# A nanobody against a recombinase catalytic domain

The starting design is a nanobody modelled against the catalytic domain of a resolvase/invertase-type recombinase from Pseudomonadota, lying along one of its β-strands. All the structures and binding outcomes here are computed, and none has been measured.

Target: MYGLLYGEYFMHVALYARVSTTRQADNDLSIPDQLRQLREWAAANGHLVIQEYVEPGASATDDKRPVFQQMISDAMMKPAAFEVIVIHSLSRFFRDGIEFGVYERKLAKNKVKVVSIT

Starting nanobody: EVQLLESGGGLVQAGDSLRLSCAASGRTSSTYDMGWFRQAPGKEREFVAAINLIIGRTYYADSVKGRFTISRDNAKNTVYLQMNSLKPEDTAIYYCAAGNKPIDVGGITESQFDYWGQGTQVTVSS

Folding the sequences together gives this model.
Amino acid sequence: MYGLLYGEYFMHVALYARVSTTRQADNDLSIPDQLRQLREWAAANGHLVIQEYVEPGASATDDKRPVFQQMISDAMMKPAAFEVIVIHSLSRFFRDGIEFGVYERKLAKNKVKVVSIT
Amino acid sequence: EVQLLESGGGLVQAGDSLRLSCAASGRTSSTYDMGWFRQAPGKEREFVAAINLIIGRTYYADSVKGRFTISRDNAKNTVYLQMNSLKPEDTAIYYCAAGNKPIDVGGITESQFDYWGQGTQVTVSS
């Protein structure tokens, strides 16, 4: 038997959500709908959401994403603030596959992984 | 269901230090974050500092970074605000706040907190 007790979860997770202002979104999913789906995924997997990161309406090509940068900084703490970053789709997290690979390798050095629910 | 009691306010001179305490009681097991807001006369209540009670991550308003430190004692259900190098513009009623869901790092606002204390007055004279 494993029941969820106070603070007893499989993993600590962070949720990242953003909107795009420079291109048509695949399904035009609102921030509340993104967060709802992410929270549902975490609960279904027995994980604890310990932090949410909502990016203001920056363009998809804008590298200034200050909330994203804060999330990466928190993920690289010793010990890491969370073990998994959960996002709705990779296009909301990375501009391209090269950028994804760079961040994935950086995060993996601190035992943090990225999960896309789509 | 959560009650918050602030203490430690008072009258001090510029340059002095002061430590505020906020004791939480009631159903505290679901509380994610605690923090401090302040309201000066004639101004809107503004964010000061917050701490995530699960991982200990702290957040500060730019106006207090380097001078104020938020900390916690989870065994006592208490959060502290150490205020150093106090200035007359720090004069305000300081409110403790607690929330039962994770805060949004992108913008920490009053609406993210569910429970509030009655406030404690801090007055900093020149």

Numbering is sequential along each chain, without antibody insertion codes. In CDR3, Pro102, Asp104 and Val105 follow the target from Val49 to Val54, with Val105 pairing backbone to backbone with target Glu52. In CDR2, Asn52, Ile54 and Ile55 gather around target Ile50, Tyr59 hydrogen-bonds to target Gln51, and Arg57 forms a salt bridge with target Asp74 on a helix. Tyr32 of CDR1 rests on target Leu48.

Each step makes replacements in the incumbent, the best nanobody so far, and is judged against it.

## Step 1: Ile54→Leu

The bottom line on Ile54→Leu is poorer predicted binding. Ile54 sits against target Leu48 and Ile50, whereas the leucine variant finds no reliable binding mode. The two side chains are isomers, so shape probably matters here as well as hydrophobicity. The starting design stays.

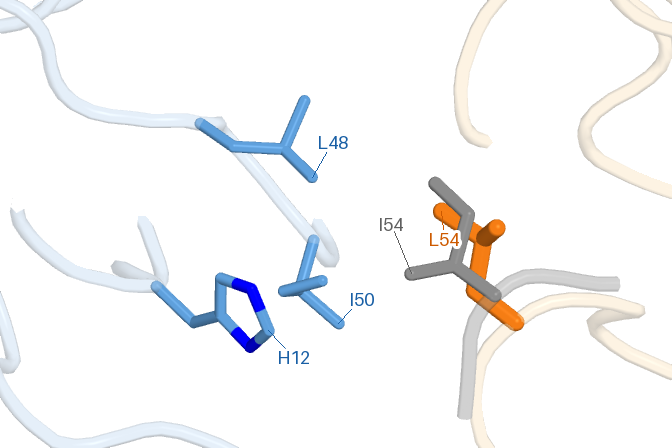
Ile54→Leu near target His12, Leu48 and Ile50, with the old side chain gray, the new one orange and target residues blue. Throughout, dashed lines are the polar contacts of just the one model drawn; the text follows the consensus of the predictions, so the two can differ.

## Step 2: Tyr32→Met/Gly107→Leu

The model estimates that Tyr32→Met/Gly107→Leu greatly boosts binding. Where Tyr32 lay on target Leu48, the flexible, nonpolar methionine settles on target Ile50. Ile54 also leaves target Leu48, and Pro102 picks up target Glu52. Position 107 has no persistent contact either way. Methionine offers the more visible explanation, but the credit belongs to the pair, and both go forward.

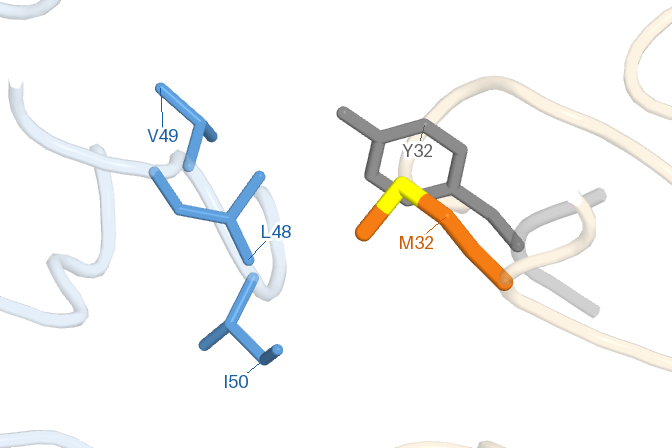
Tyr32→Met beside target Leu48, Val49 and Ile50.

## Step 3: Gln112→Asp

Gln112→Asp is predicted to be roughly binding-neutral. Neither side chain at this CDR3 position engages the target consistently, so the added charge presumably has little to act on. The incumbent keeps glutamine.

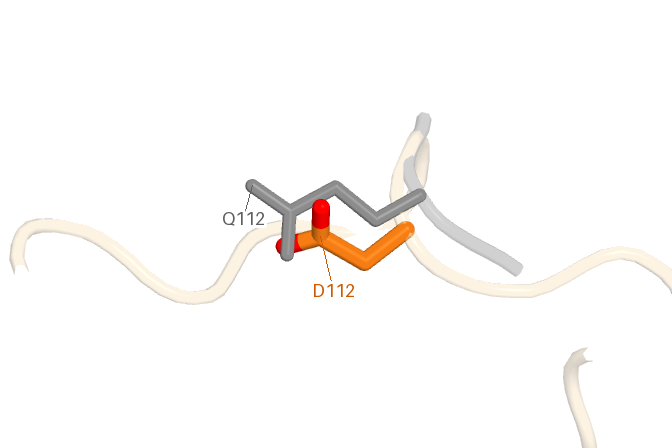
Gln112→Asp, with no target residue near enough to draw.

## Step 4: Ile54→Thr/Gly106→Asp

Given Ile54→Thr/Gly106→Asp, the model expects greatly diminished binding. Ile54 had covered target Ile50, and Gly106 had only grazed target Val54 and Val67. The variant has no dependable pose. Both replacements bring polar groups toward hydrophobic surface, so either could be responsible, and neither is kept.

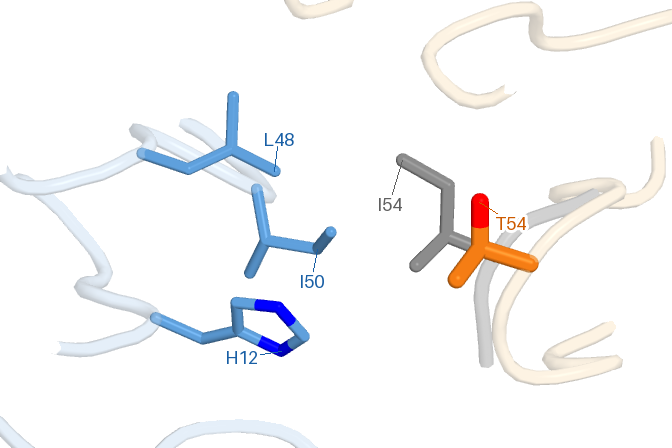
Ile54→Thr near target His12, Leu48 and Ile50, with the variant laid onto the earlier design's pose.

## Step 5: Asn52→His

For Asn52→His, the prediction comes down to much poorer binding. Histidine preserves asparagine's hydrogen bond to the backbone of target Ile50 and adds packing against that residue, so the contacts don't explain the loss. Perhaps the ring fits less comfortably than a small amide. Asn52 stays.

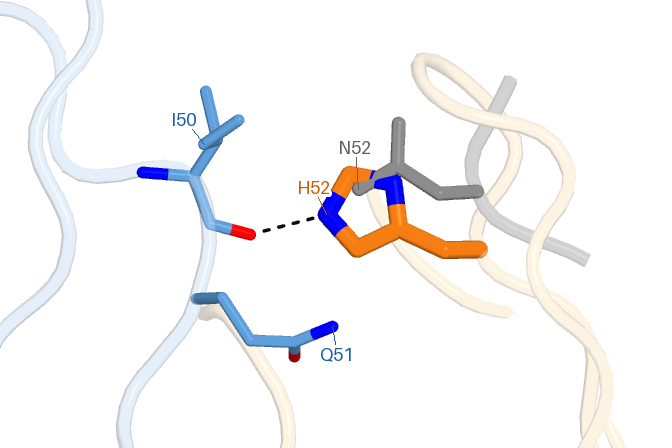
Asn52→His beside target Ile50 and Gln51.

## Step 6: Ile55→Phe

The model estimates that Ile55→Phe sharply diminishes binding. Isoleucine lay between target Ile50 and Ala81. The ring keeps Ala81 but trades Ile50 for target Gln51, Asp74 and Met77, and the pose shifts. Met32 and Asn52 let go of target Ile50, Tyr59 loses its bond to target Gln51, and Asp104 comes close to the like charge of target Glu52. New contacts from Arg57 and Ile103 apparently cannot compensate, and the replacement is dropped.

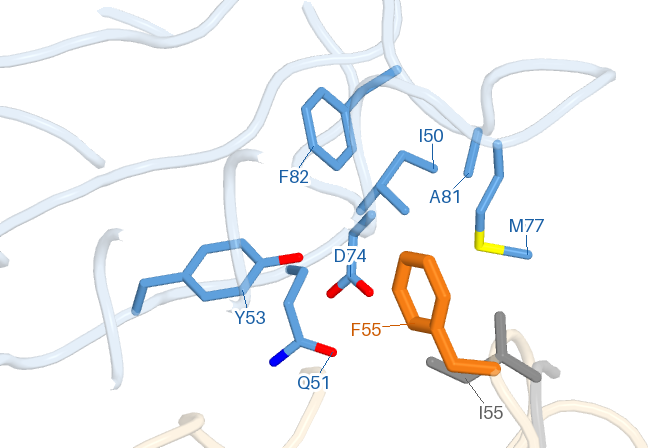
Ile55→Phe among target Ile50, Gln51, Asp74, Met77 and Ala81, with the old binder laid onto the new pose.

## Step 7: Arg57→Asn/Ile103→His

Arg57→Asn/Ile103→His is a large predicted loss for binding. The salt bridge to target Asp74 becomes a neutral hydrogen bond, and position 103 moves its backbone bond from target Glu52 to Gln51. Asn52 and Tyr59 gain hydrogen bonds, but Asp104 loses its bond to the backbone of target Val54 and approaches target Glu52. Losing the charge pair is a plausible cause, though this step cannot isolate it. The incumbent stands.

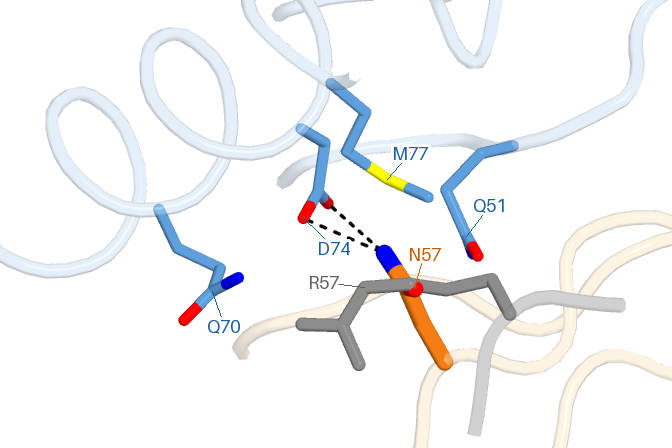
Arg57→Asn near target Gln51, Gln70, Asp74 and Met77.

## Step 8: Ile54→Leu

Given Ile54→Leu, now alongside Met32 and Leu107, the model expects diminished binding. Isoleucine was seated on target Ile50, while leucine merely brushes target His12, Leu48 and Ile50. Met32 and Asn52 lose their hold on target Ile50 too. As in step 1, isoleucine's shape seems the better match, and it is retained.

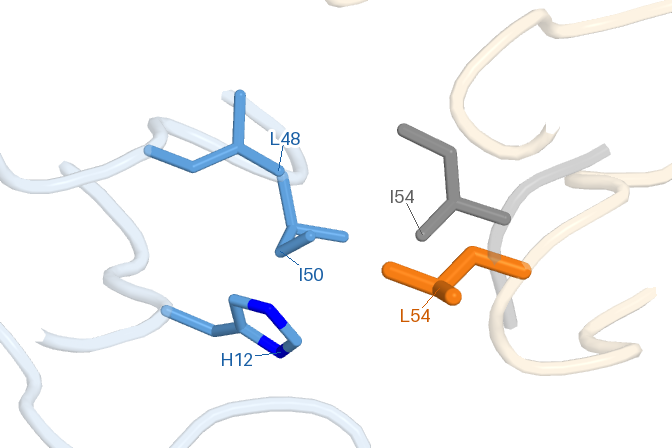
Ile54→Leu beside target His12, Leu48 and Ile50.

## Step 9: Asn52→Asp

The bottom line on Asn52→Asp is much poorer predicted binding. Asparagine bonded to the backbone of target Ile50, and with aspartate no convincing complex emerges. The size is nearly unchanged, but a hydrogen-bond donor has become a negative charge. Together with the histidine result, this suggests a need for a compact, neutral amide. Asn52 remains.

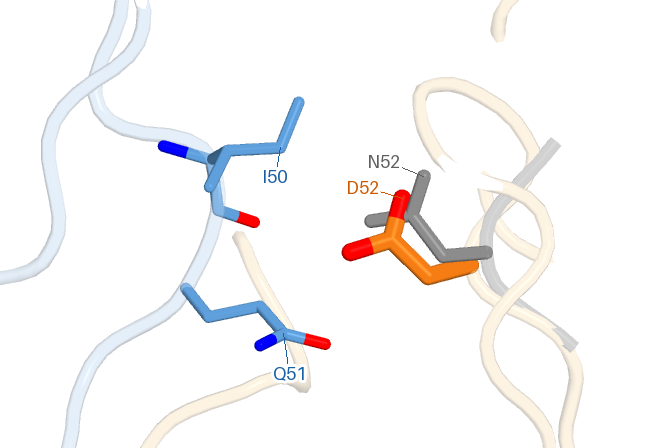
Asn52→Asp near target Ile50 and Gln51, with the variant laid onto the earlier design's pose.

## Step 10: Gly106→Tyr

The model estimates that Gly106→Tyr severely weakens binding. Glycine just skimmed target Val54 and Val67, and the tyrosine variant cannot be placed with confidence. There may be too little room for a ring, or the loop may need glycine's backbone freedom. Glycine is kept.

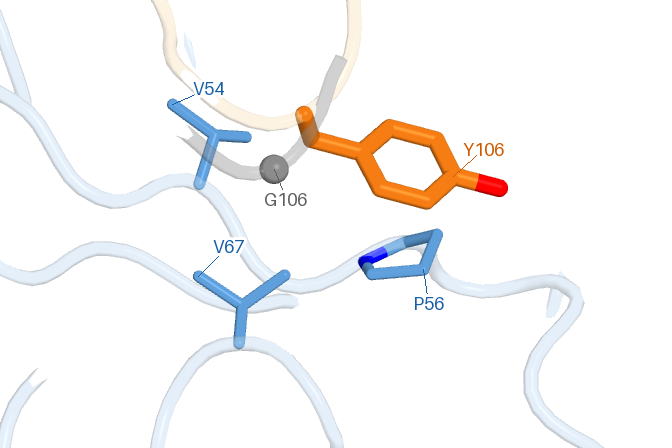
Gly106→Tyr near target Val54, Pro56 and Val67.

## Step 11: Asp104→Leu

Asp104→Leu is a predicted gain for binding. Aspartate touched target Val54 and hydrogen-bonded to its backbone. Leucine gives up that bond but packs against target Leu35, Glu52 and Val54, probably benefiting from both the hydrophobic surface and the removal of a negative charge near Glu52. In CDR2, Asn52 gains a bond to target Gln51, Arg57 bonds to target Ser73, and Tyr59 reaches target Gln70. This variant becomes the incumbent.

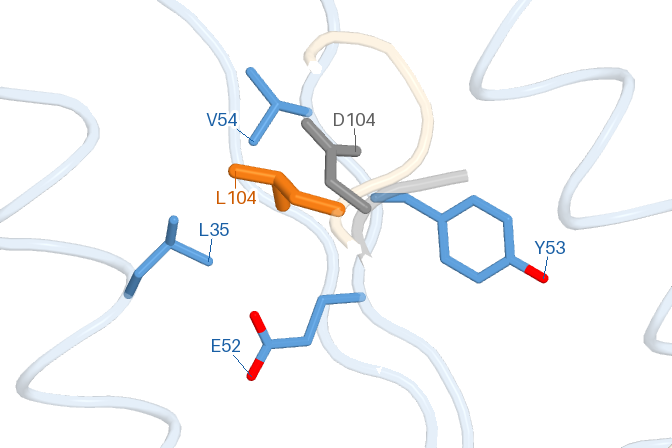
Asp104→Leu beside target Leu35, Glu52, Tyr53 and Val54.

## Step 12: Ile55→Leu

Given Ile55→Leu, the model expects greatly diminished binding. Leucine keeps target Ala81 but exchanges target Ile50 for Gln51, and Met32 comes off Ile50 as well. Phenylalanine caused a similar departure, so even an isomer seems able to unsettle this cluster. Ile55 stays.

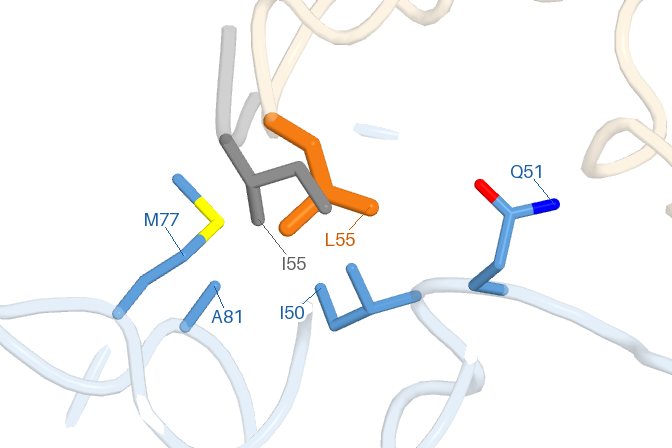
Ile55→Leu among target Ile50, Gln51, Met77 and Ala81.

## Step 13: Ile103→Glu/Val105→Thr

For Ile103→Glu/Val105→Thr, the predicted result is much poorer binding. In the incumbent, Ile103 makes a backbone bond to target Gln51, while Val105 lies on target Gln51 and Tyr53 and pairs with the backbone of target Glu52 and Val54. The variant yields no trustworthy pose. Glutamate brings charge near target Glu52 and threonine puts a hydroxyl into a packing site, so either might disrupt the pairing. Both are discarded.

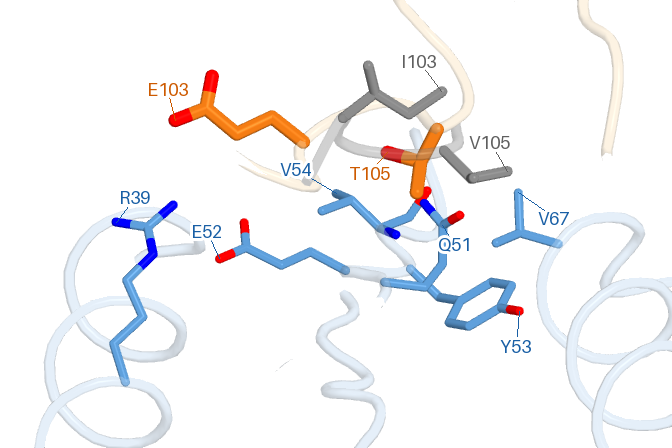
Ile103→Glu/Val105→Thr near target Arg39, Gln51, Glu52, Tyr53, Val54 and Val67.

## Step 14: Asn52→Leu/Leu104→Trp

The model estimates that Asn52→Leu/Leu104→Trp strongly reduces binding. Tryptophan keeps the partners of Leu104, adds target Ile31 and hydrogen-bonds to target Glu52, while Leu107 reaches target Val54. However, Leu52 only leans on target Gln51, forfeiting asparagine's bonds to it and to target Ile50, and Met32 and Tyr59 lose contacts too. Earlier results cast suspicion on position 52, but tryptophan is not tested alone. Neither goes forward.

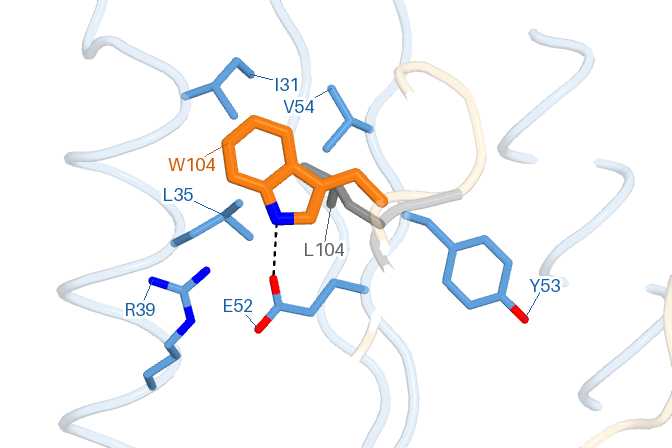
Leu104→Trp among target Ile31, Leu35, Arg39, Glu52, Tyr53 and Val54.

## Step 15: Gly106→Trp

Gly106→Trp is a large predicted loss for binding. The indole lies against target Pro56 and Val67, which glycine hardly reached, but Arg57 stops packing on target Asp74 and Met77, and Tyr59 leaves target Gln70. Bulk here may disturb how CDR2 sits on the helix, which would fit the tyrosine result too. The incumbent is unchanged.

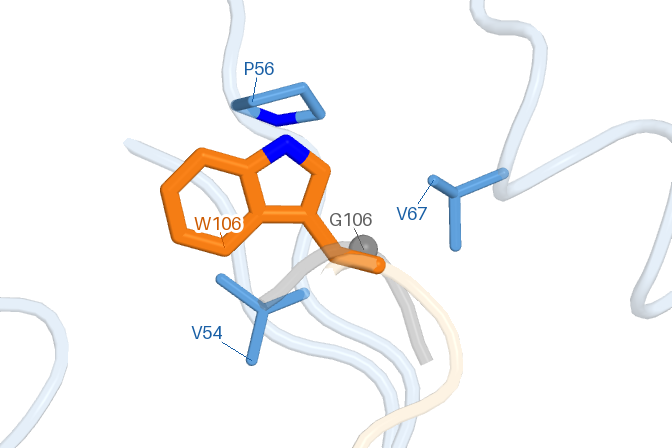
Gly106→Trp beside target Val54, Pro56 and Val67.

## Step 16: Ile55→Tyr

Given Ile55→Tyr, the model expects diminished binding. Tyrosine retains isoleucine's partners, target Ile50 and Ala81, and adds hydrogen bonds to target His12 and the Ala81 backbone. Asn52, though, loses its bonds to target Ile50 and Gln51. Every substitute at position 55 has cost a neighbor its contact with target Ile50, which may explain why isoleucine again stays.

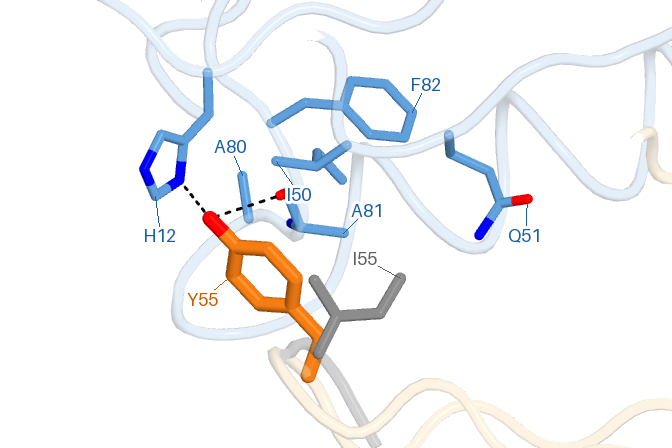
Ile55→Tyr among target His12, Ile50, Gln51, Ala80, Ala81 and Phe82.

## Step 17: Ile103→Phe

The bottom line on Ile103→Phe is improved predicted binding. The backbone bond to target Gln51 survives, and the residue now packs against that glutamine too, although Tyr59 gives up its own bond to it. A flat, nonpolar ring probably covers the glutamine better than isoleucine does. Phe103 is carried forward.

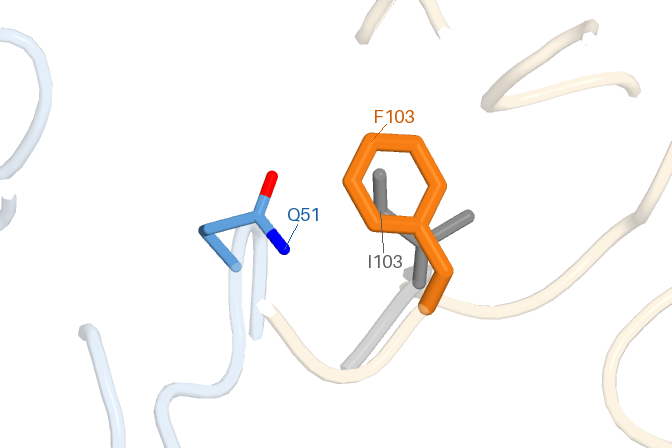
Ile103→Phe beside target Gln51.

## What this target wants from a binder

The best design overall carries Tyr32→Met/Ile103→Phe/Asp104→Leu/Gly107→Leu. Its interface is modelled with confidence, and its predicted binding is far better than that of the starting design.

Final nanobody: EVQLLESGGGLVQAGDSLRLSCAASGRTSSTMDMGWFRQAPGKEREFVAAINLIIGRTYYADSVKGRFTISRDNAKNTVYLQMNSLKPEDTAIYYCAAGNKPFLVGLITESQFDYWGQGTQVTVSS

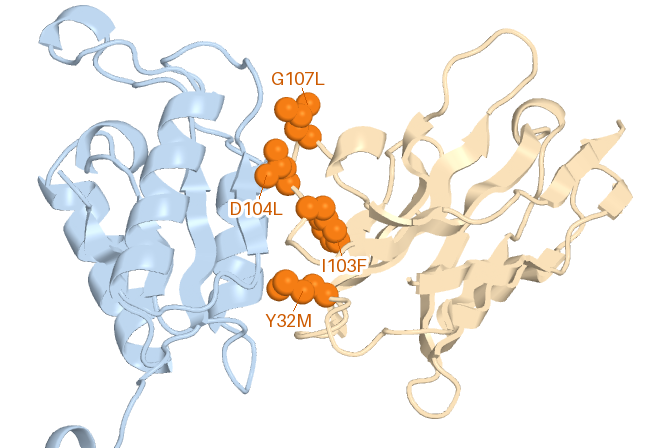
The whole final complex, with the target pale blue, the binder pale orange and side chains that differ from the start as orange spheres.

Along the target strand from Gln51 to Val54, the predictions favor backbone hydrogen bonding backed by nonpolar side chains. Pro102 covers target Val49 through Gln51, Phe103 lies on target Gln51, Leu104 reaches target Leu35 and Val54, and Val105 pairs with the strand while resting on target Tyr53. Position 106 does best as glycine.

Around target Ile50 and Ala81, they favor an exact fit, with isoleucine at binder positions 54 and 55 and asparagine's small amide at 52. Met32 joins this cluster, though its benefit is never separated from that of Leu107. On the helix, Arg57 supplies a positive charge for target Asp74, supported by Tyr59, but its importance is not tested alone.

The predictions disfavor rings at binder positions 55 and 106, leucine in place of Ile54 or Ile55, any tested substitute for Asn52 and, probably, negative charge near target Glu52. Above all, they warn against a side chain that gains contacts of its own while pulling its neighbors off target Ile50 or the helix.